# Mutating a minibinder against a short subunit dehydrogenase

The target is a short subunit dehydrogenase from the Terrabacteria group.

Target sequence: MVLNSLSKSVVVVTGASSGIGRATALAFADQGSAVVVAARRKEPLDELVEECRQRGTAAIPVPTDVVDEEAVRQLARTAVDRLGRIDVWVNNAAVTLFARIEDAPMDAFRRVIDTNLFGYLHGARAVLPIFAAHAPRRRRCRCAGRGSTRASR

Starting binder: MKLSKKEREELVASIVKKAREEYIKKHGLKPDELNAIIAKLLSKILKSPTFVSGGNPVNIEVRD

Here is the predicted structure of the unmutated complex.
Amino acid sequence: MVLNSLSKSVVVVTGASSGIGRATALAFADQGSAVVVAARRKEPLDELVEECRQRGTAAIPVPTDVVDEEAVRQLARTAVDRLGRIDVWVNNAAVTLFARIEDAPMDAFRRVIDTNLFGYLHGARAVLPIFAAHAPRRRRCRCAGRGSTRASR
Amino acid sequence: MKLSKKEREELVASIVKKAREEYIKKHGLKPDELNAIIAKLLSKILKSPTFVSGGNPVNIEVRD
């Protein structure tokens, strides 16, 4: 383990309340990252945050449904507002469909697409402008005027 | 900054992969074919590390 190799980095993890997402958030905490952990329900996130803090790092719970693009934008804004930056964004909020094609209601298929595809696009669309705005050598372009819902003000 | 963006992506991906592998060994999760297809699509759209391990896709965006 390389202690402090990601010290001062800020990592956002979606789907962080259980399973692989939870394990991922803890792995980043072990590397010295501050973590912003997102999932639909707050209570499992609070438990995860406590575990991250016991590992010596800052942790913030943000209840978020990745299907809602504005909620994902707010997740990114919260990370910047509370921790000053985002260095890594992990899209991990996903669902699995185990039913035969003829047995599952169409809503189940729609949920997979909305969560696993569009939810991940929402994450990328929220964080990539933030990465571009932090670029040190660019004059920051104010081209995203009044018609923008950007948090990067 | 000593690590390049590519090196940081590899480091982040290795952390995520290790956490997923440990979880999968413990719980026996299996890949889902639909999610593998979604991961390939995301990989082409986003040009950032995207893979399937333990049934569900994961995608990583790393700051330049």

Every structure and outcome here reflects a computed view of the interface, not a laboratory measurement.

## Step 1: Aspartate in place of Ala36

Q: What does adding an acid to the binder's second helix do?

A: The design ranks better and becomes the current lead. Neither residue keeps steady contact with the target, and binder Arg20 loses its hydrogen bond to target Asn92, so the contacts don't explain the gain.

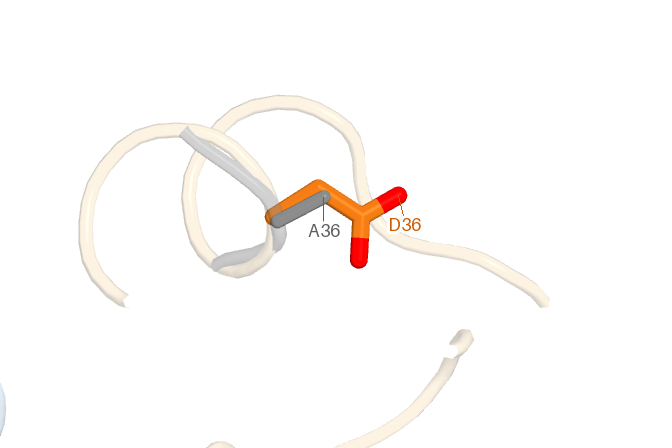
Aspartate (orange) in place of Ala36 (gray), with no target residue (blue in other close-ups) near enough to draw. Throughout, dashed lines are the polar contacts of just the one model drawn; the text follows the consensus of the predictions, so the two can differ.

## Step 2: Tyrosine in place of Asp32, alanine in place of Leu34

Q: How does the binder fare with a larger loop residue and a smaller helix residue?

A: It scores far below the current lead. Asp32 rests against target Thr96, whereas tyrosine only grazes target Leu97. Alanine gives up leucine's hydrophobic contact with target Val112, and binder Asn35 loses its hydrogen bond to the target's Val95 backbone. Either mutation could be responsible.

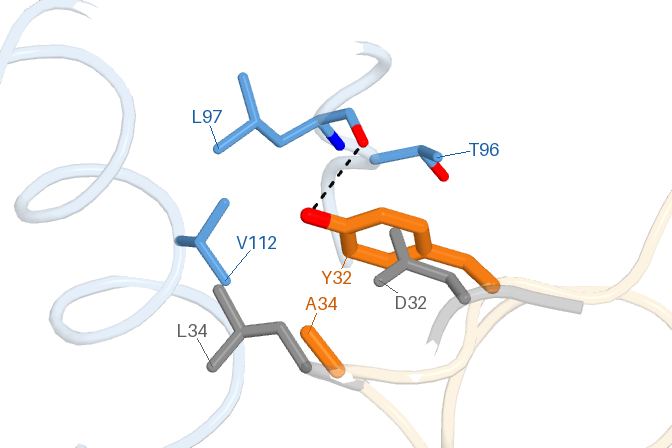
Tyrosine in place of Asp32 and alanine in place of Leu34, with target Thr96, Leu97 and Val112.

## Step 3: Leucine in place of Pro57

Q: What happens when this proline in a binder strand becomes leucine?

A: Predicted affinity falls sharply. Both residues lie against target Tyr120 and hydrogen-bond to it through their backbone, but nearby bonds rearrange: target Thr96 switches from binder Asn56 to binder Gly55. Proline's rigid ring may hold this stretch in a favorable shape.

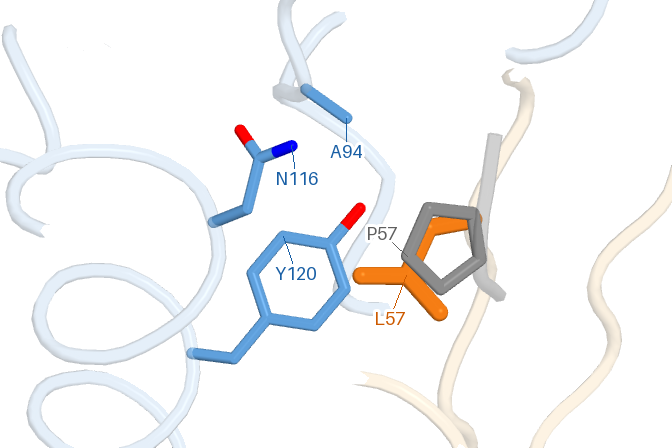
Leucine in place of Pro57, with target Ala94, Asn116 and Tyr120.

## Step 4: Arginine in place of Asp32

Q: What does reversing this charge in the binder's loop do?

A: The variant ranks far lower, although arginine still touches target Thr96. A preference for a small acidic residue would fit both this result and the tyrosine variant, but the contacts reveal no clear cause.

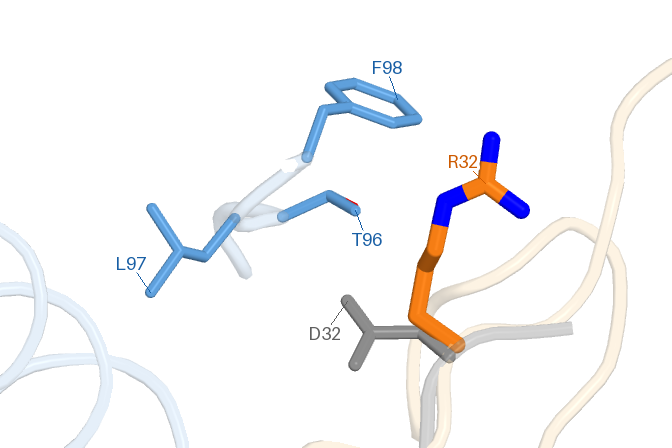
Arginine in place of Asp32, with target Thr96, Leu97 and Phe98.

## Step 5: Isoleucine in place of Leu46

Q: How does an isomer of leucine fare in the binder's second helix?

A: It is far inferior by the score. Both side chains meet target Leu121 and Ala124, so no lost contact accounts for this. Isoleucine branches closer to the backbone, which may suit the helix or the local space less well.

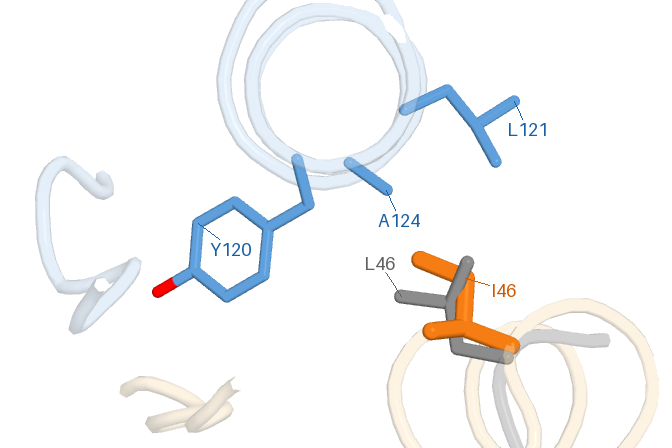
Isoleucine in place of Leu46, with target Tyr120, Leu121 and Ala124.

## Step 6: Tyrosine in place of Ile38

Q: What follows from putting an aromatic ring in the same helix?

A: The design ranks far worse. Ile38 sits against target Asn116 and Leu117, where tyrosine may be too bulky. That remains a guess, because the variant cannot be reliably placed on the target.

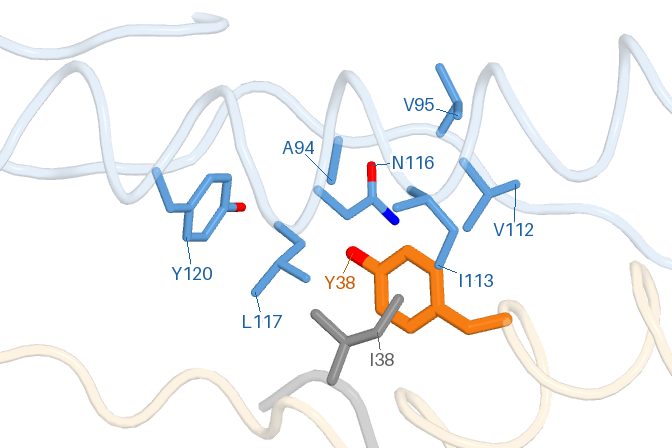
Tyrosine in place of Ile38, overlaid on the earlier design's pose, with target Ile113, Asn116 and Leu117 among its neighbors.

## Step 7: Leucine in place of Glu61

Q: What does trading a charge for a hydrophobic side chain do on the binder's strand?

A: Predicted affinity rises, and the mutation joins Asp36 in the current lead. Leucine keeps the backbone hydrogen bond with target Trp89 and the contact with target Val127, and adds packing against target Trp89 and Ala124. This nonpolar patch probably suits leucine better than a carboxylate, which is costly to remove from water.

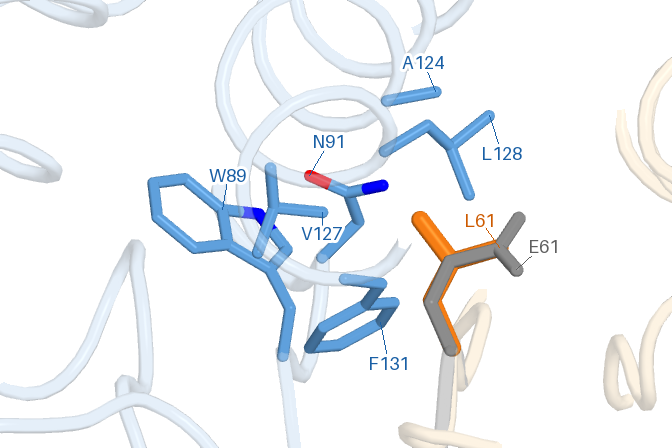
Leucine in place of Glu61, with target residues including Trp89, Ala124 and Val127.

## Step 8: Leucine in place of Pro57

Q: How does this mutation fare now that the binder carries Leu61?

A: It again scores far below the current lead. Leucine keeps proline's interactions with target Tyr120 and reaches target Asn116, but binder Asn56 leaves target Ala94 and Thr96. The repeat supports a shaping role for proline.

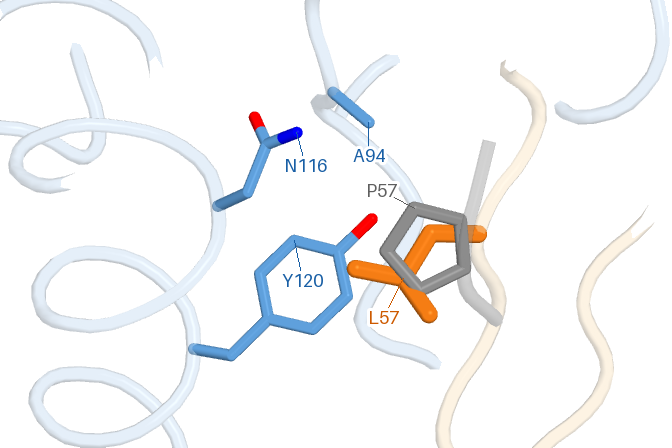
Leucine in place of Pro57, beside target Ala94, Asn116 and Tyr120.

## Step 9: Leucine in place of Pro31

Q: What about the same exchange in the binder's loop?

A: The result ranks far lower. Both residues merely brush target Phe98, so direct contacts offer no explanation. Proline may help set the turn between the helices.

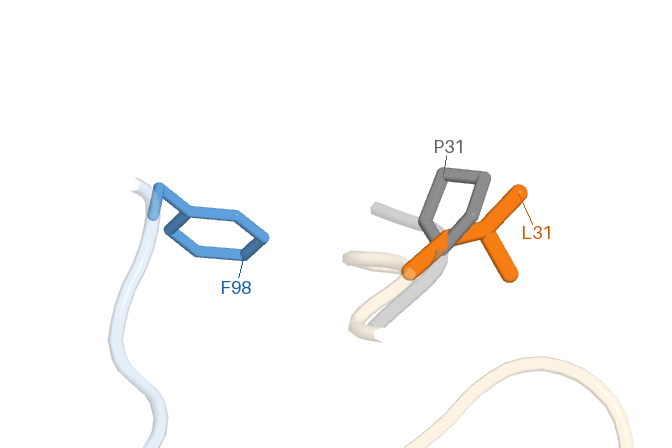
Leucine in place of Pro31, with target Phe98.

## Step 10: Valine in place of Leu11, alanine in place of Arg63

Q: What comes of shortening side chains toward both ends of the binder?

A: Predicted affinity falls. Valine retains contact with target Leu6 and adds target Val2. Alanine keeps the backbone bond to target Asp87 but loses arginine's salt bridge to it. That loss may outweigh relief from the like charge of target Arg85, though neither mutation is tested alone.

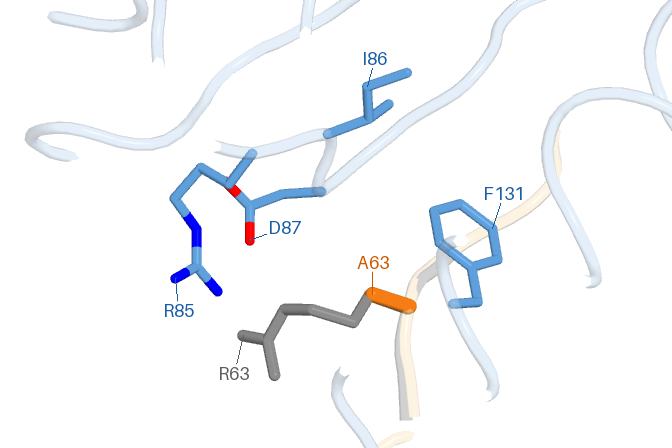
Alanine in place of Arg63, with target Arg85, Ile86, Asp87 and Phe131.

## Step 11: Alanine in place of Val12, isoleucine in place of Asn56

Q: How does the binder respond to a smaller helix residue and a nonpolar strand residue?

A: It ranks higher, and both mutations enter the current lead. Alanine keeps target Phe28 but lets go of target Leu6 and Val88. Position 56 trades contact with target Ala94 and a hydrogen bond to target Thr96 for packing against target Ile20.

Binder Ile24 and Leu29 also gather on that isoleucine, and binder Arg20 regains its bond to target Asn92. This hydrophobic cluster may explain the gain, but the credit belongs to the pair.

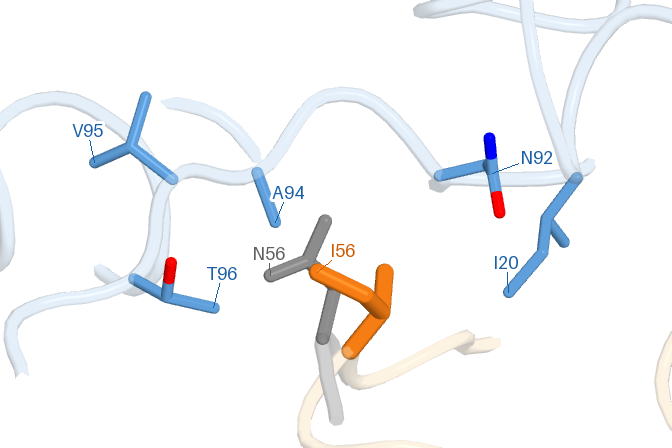
Isoleucine in place of Asn56, with target residues including Ile20, Ala94 and Thr96.

## Step 12: Histidine in place of Arg20

Q: What does a shorter, mostly neutral side chain do in the binder's first helix?

A: Predicted affinity falls steeply. Histidine still touches target Ile20 but hydrogen-bonds to target Thr24 instead of Asn92, while binder Ile24 and Ile56 leave target Ile20. Arginine's reach may help organize the cluster.

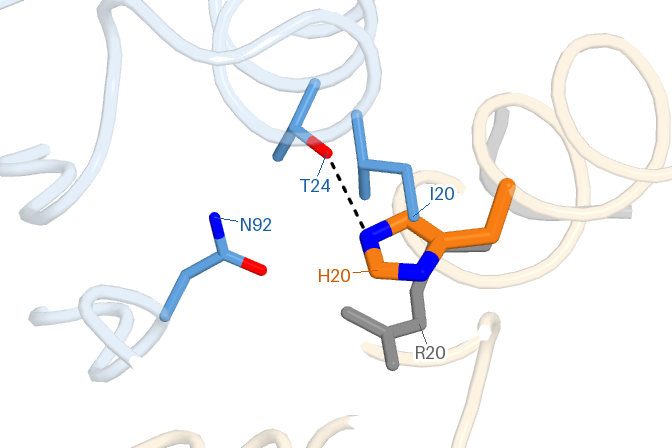
Histidine in place of Arg20, with target Ile20, Thr24 and Asn92.

## Step 13: Threonine in place of Ser4

Q: Does an extra methyl group near the binder's N-terminus matter?

A: The design ranks about the same, and the current lead stays. Neither residue has a lasting contact with the target.

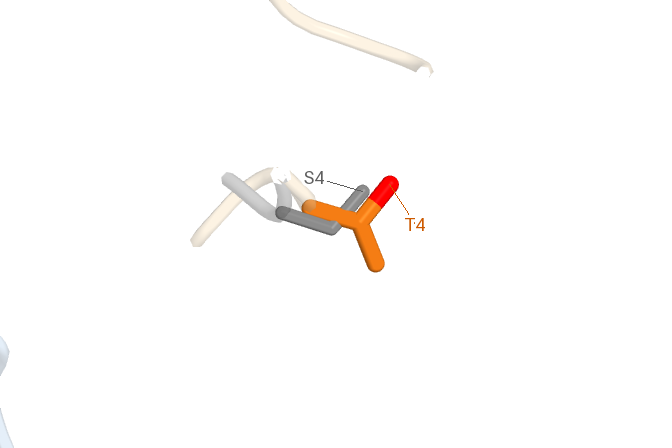
Threonine in place of Ser4, with no target residue near enough to draw.

## Step 14: Aspartate in place of Asn59, tyrosine in place of Leu61

Q: How do an acid and an aromatic ring fare together on the binder's strand?

A: The pair is far inferior by the score. Backbone pairing survives, and tyrosine adds target Leu128 to leucine's contacts, but aspartate loses the side-chain hydrogen bond to target Asn91. Binder Arg20 also loses target Asn92, and binder Ile24 and Leu29 leave target Ile20. This step cannot separate the two mutations.

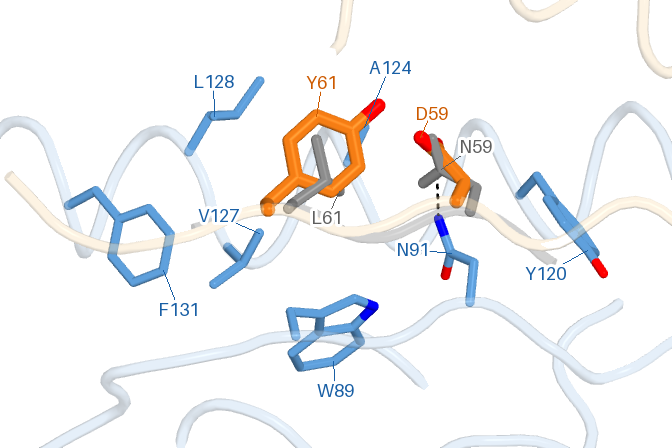
Aspartate in place of Asn59 and tyrosine in place of Leu61, with target residues including Trp89, Asn91 and Leu128.

## Step 15: Phenylalanine in place of Val62

Q: What does enlarging the next residue along the binder's strand do?

A: The variant ranks far worse. Both side chains touch target Val88, but binder Arg20 loses its bond to target Asn92, and binder Ile24 and Leu29 leave target Ile20. The ring may shift how the binder sits.

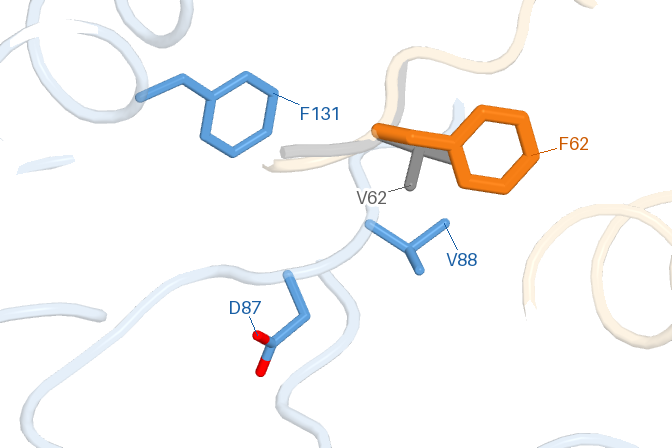
Phenylalanine in place of Val62, with target Asp87, Val88 and Phe131.

## Step 16: Threonine in place of Ser4, histidine in place of Arg20

Q: What happens when these binder mutations are combined?

A: Together they score far below the current lead. Threonine makes no steady contact, while histidine stays against target Ile20 without bonding to target Asn92. Steps 12 and 13 point to histidine as the cause.

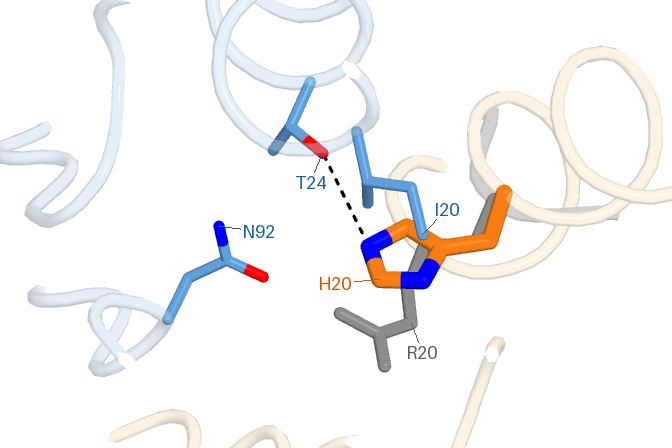
Histidine in place of Arg20, beside target Ile20, Thr24 and Asn92.

## Step 17: Aspartate in place of Asn59

Q: How does this binder mutation fare alone?

A: Predicted affinity falls greatly. Aspartate keeps the backbone pairing with target Asn91 and the contact with target Tyr120, but the side-chain bond to Asn91 disappears, as does binder Arg20's bond to target Asn92. Asparagine's amide can donate a hydrogen bond and a carboxylate cannot, which probably matters here.

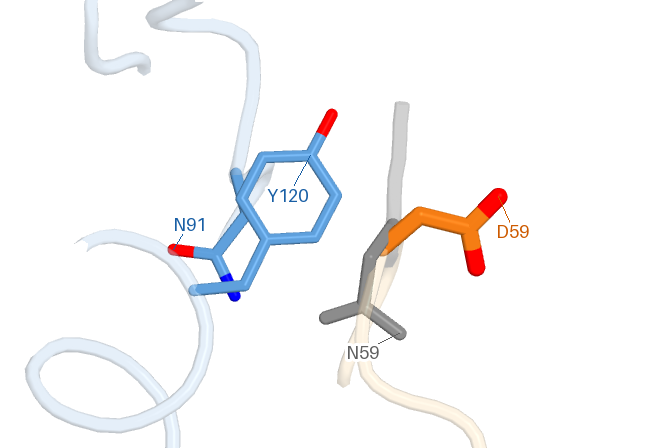
Aspartate in place of Asn59, with target Asn91 and Tyr120.

## Step 18: Histidine in place of Arg20, proline in place of Asp64

Q: What does histidine do alongside a proline at the binder's C-terminus?

A: The design ranks far lower. Proline rests on target Phe131, whereas aspartate only skims target Ala135. Histidine keeps the bond to target Asn92 this time, so losing it cannot be the whole explanation. All three histidine variants separate binder Ile24 from target Ile20, suggesting that disturbed packing contributes.

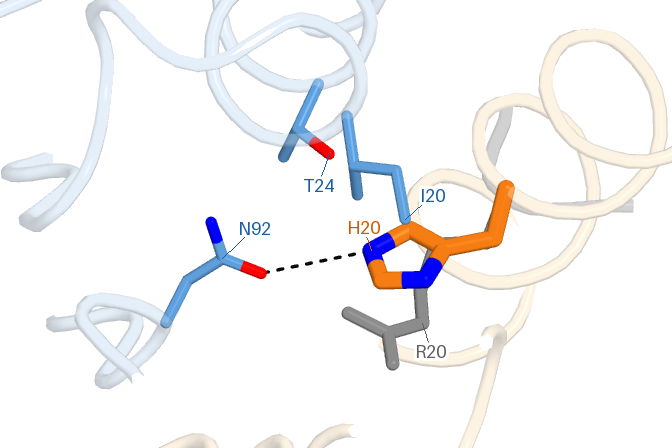
Histidine in place of Arg20, near target Ile20, Thr24 and Asn92.

## The final design

The best design comes from step 11 and ranks far better than the start, with a confidently predicted interface. It carries alanine in place of Val12, aspartate in place of Ala36, isoleucine in place of Asn56 and leucine in place of Glu61.

Final binder: MKLSKKEREELAASIVKKAREEYIKKHGLKPDELNDIIAKLLSKILKSPTFVSGGIPVNILVRD

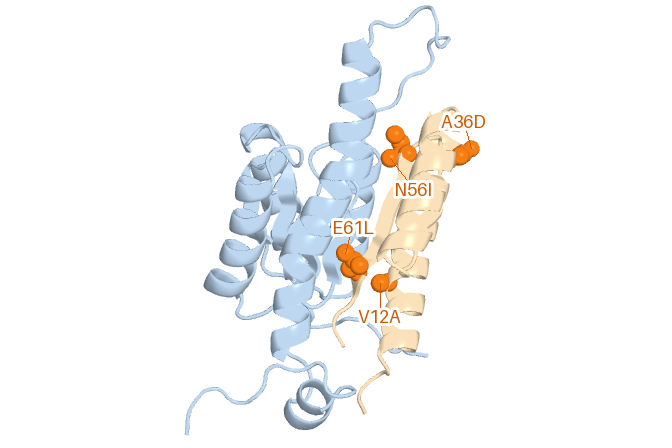
The final complex, with the target pale blue, the binder pale orange and the changed side chains as orange spheres.

## What this target wants from a binder

The predictions favor a binder strand whose positions 59, 61 and 63 pair with the backbone of target Asn91, Trp89 and Asp87. They prefer an amide at 59, leucine at 61, compact valine at 62 and possibly a salt-bridging arginine at 63.

Around target Ile20, they favor binder Arg20 with nonpolar Ile24, Leu29 and Ile56, the last tested only alongside Ala12. On the binder's second helix, aliphatic Leu34, Ile38, Leu42 and Leu46 cover the target surface from Val112 to Ala124, while binder Asn35 supplies hydrogen bonds.

In the binder, the predictions argue against leucine at prolines 31 and 57, histidine at 20, arginine at 32, isoleucine at 46, aspartate at 59 and aromatic bulk at 38 or 62, even where the residue keeps its modelled contacts.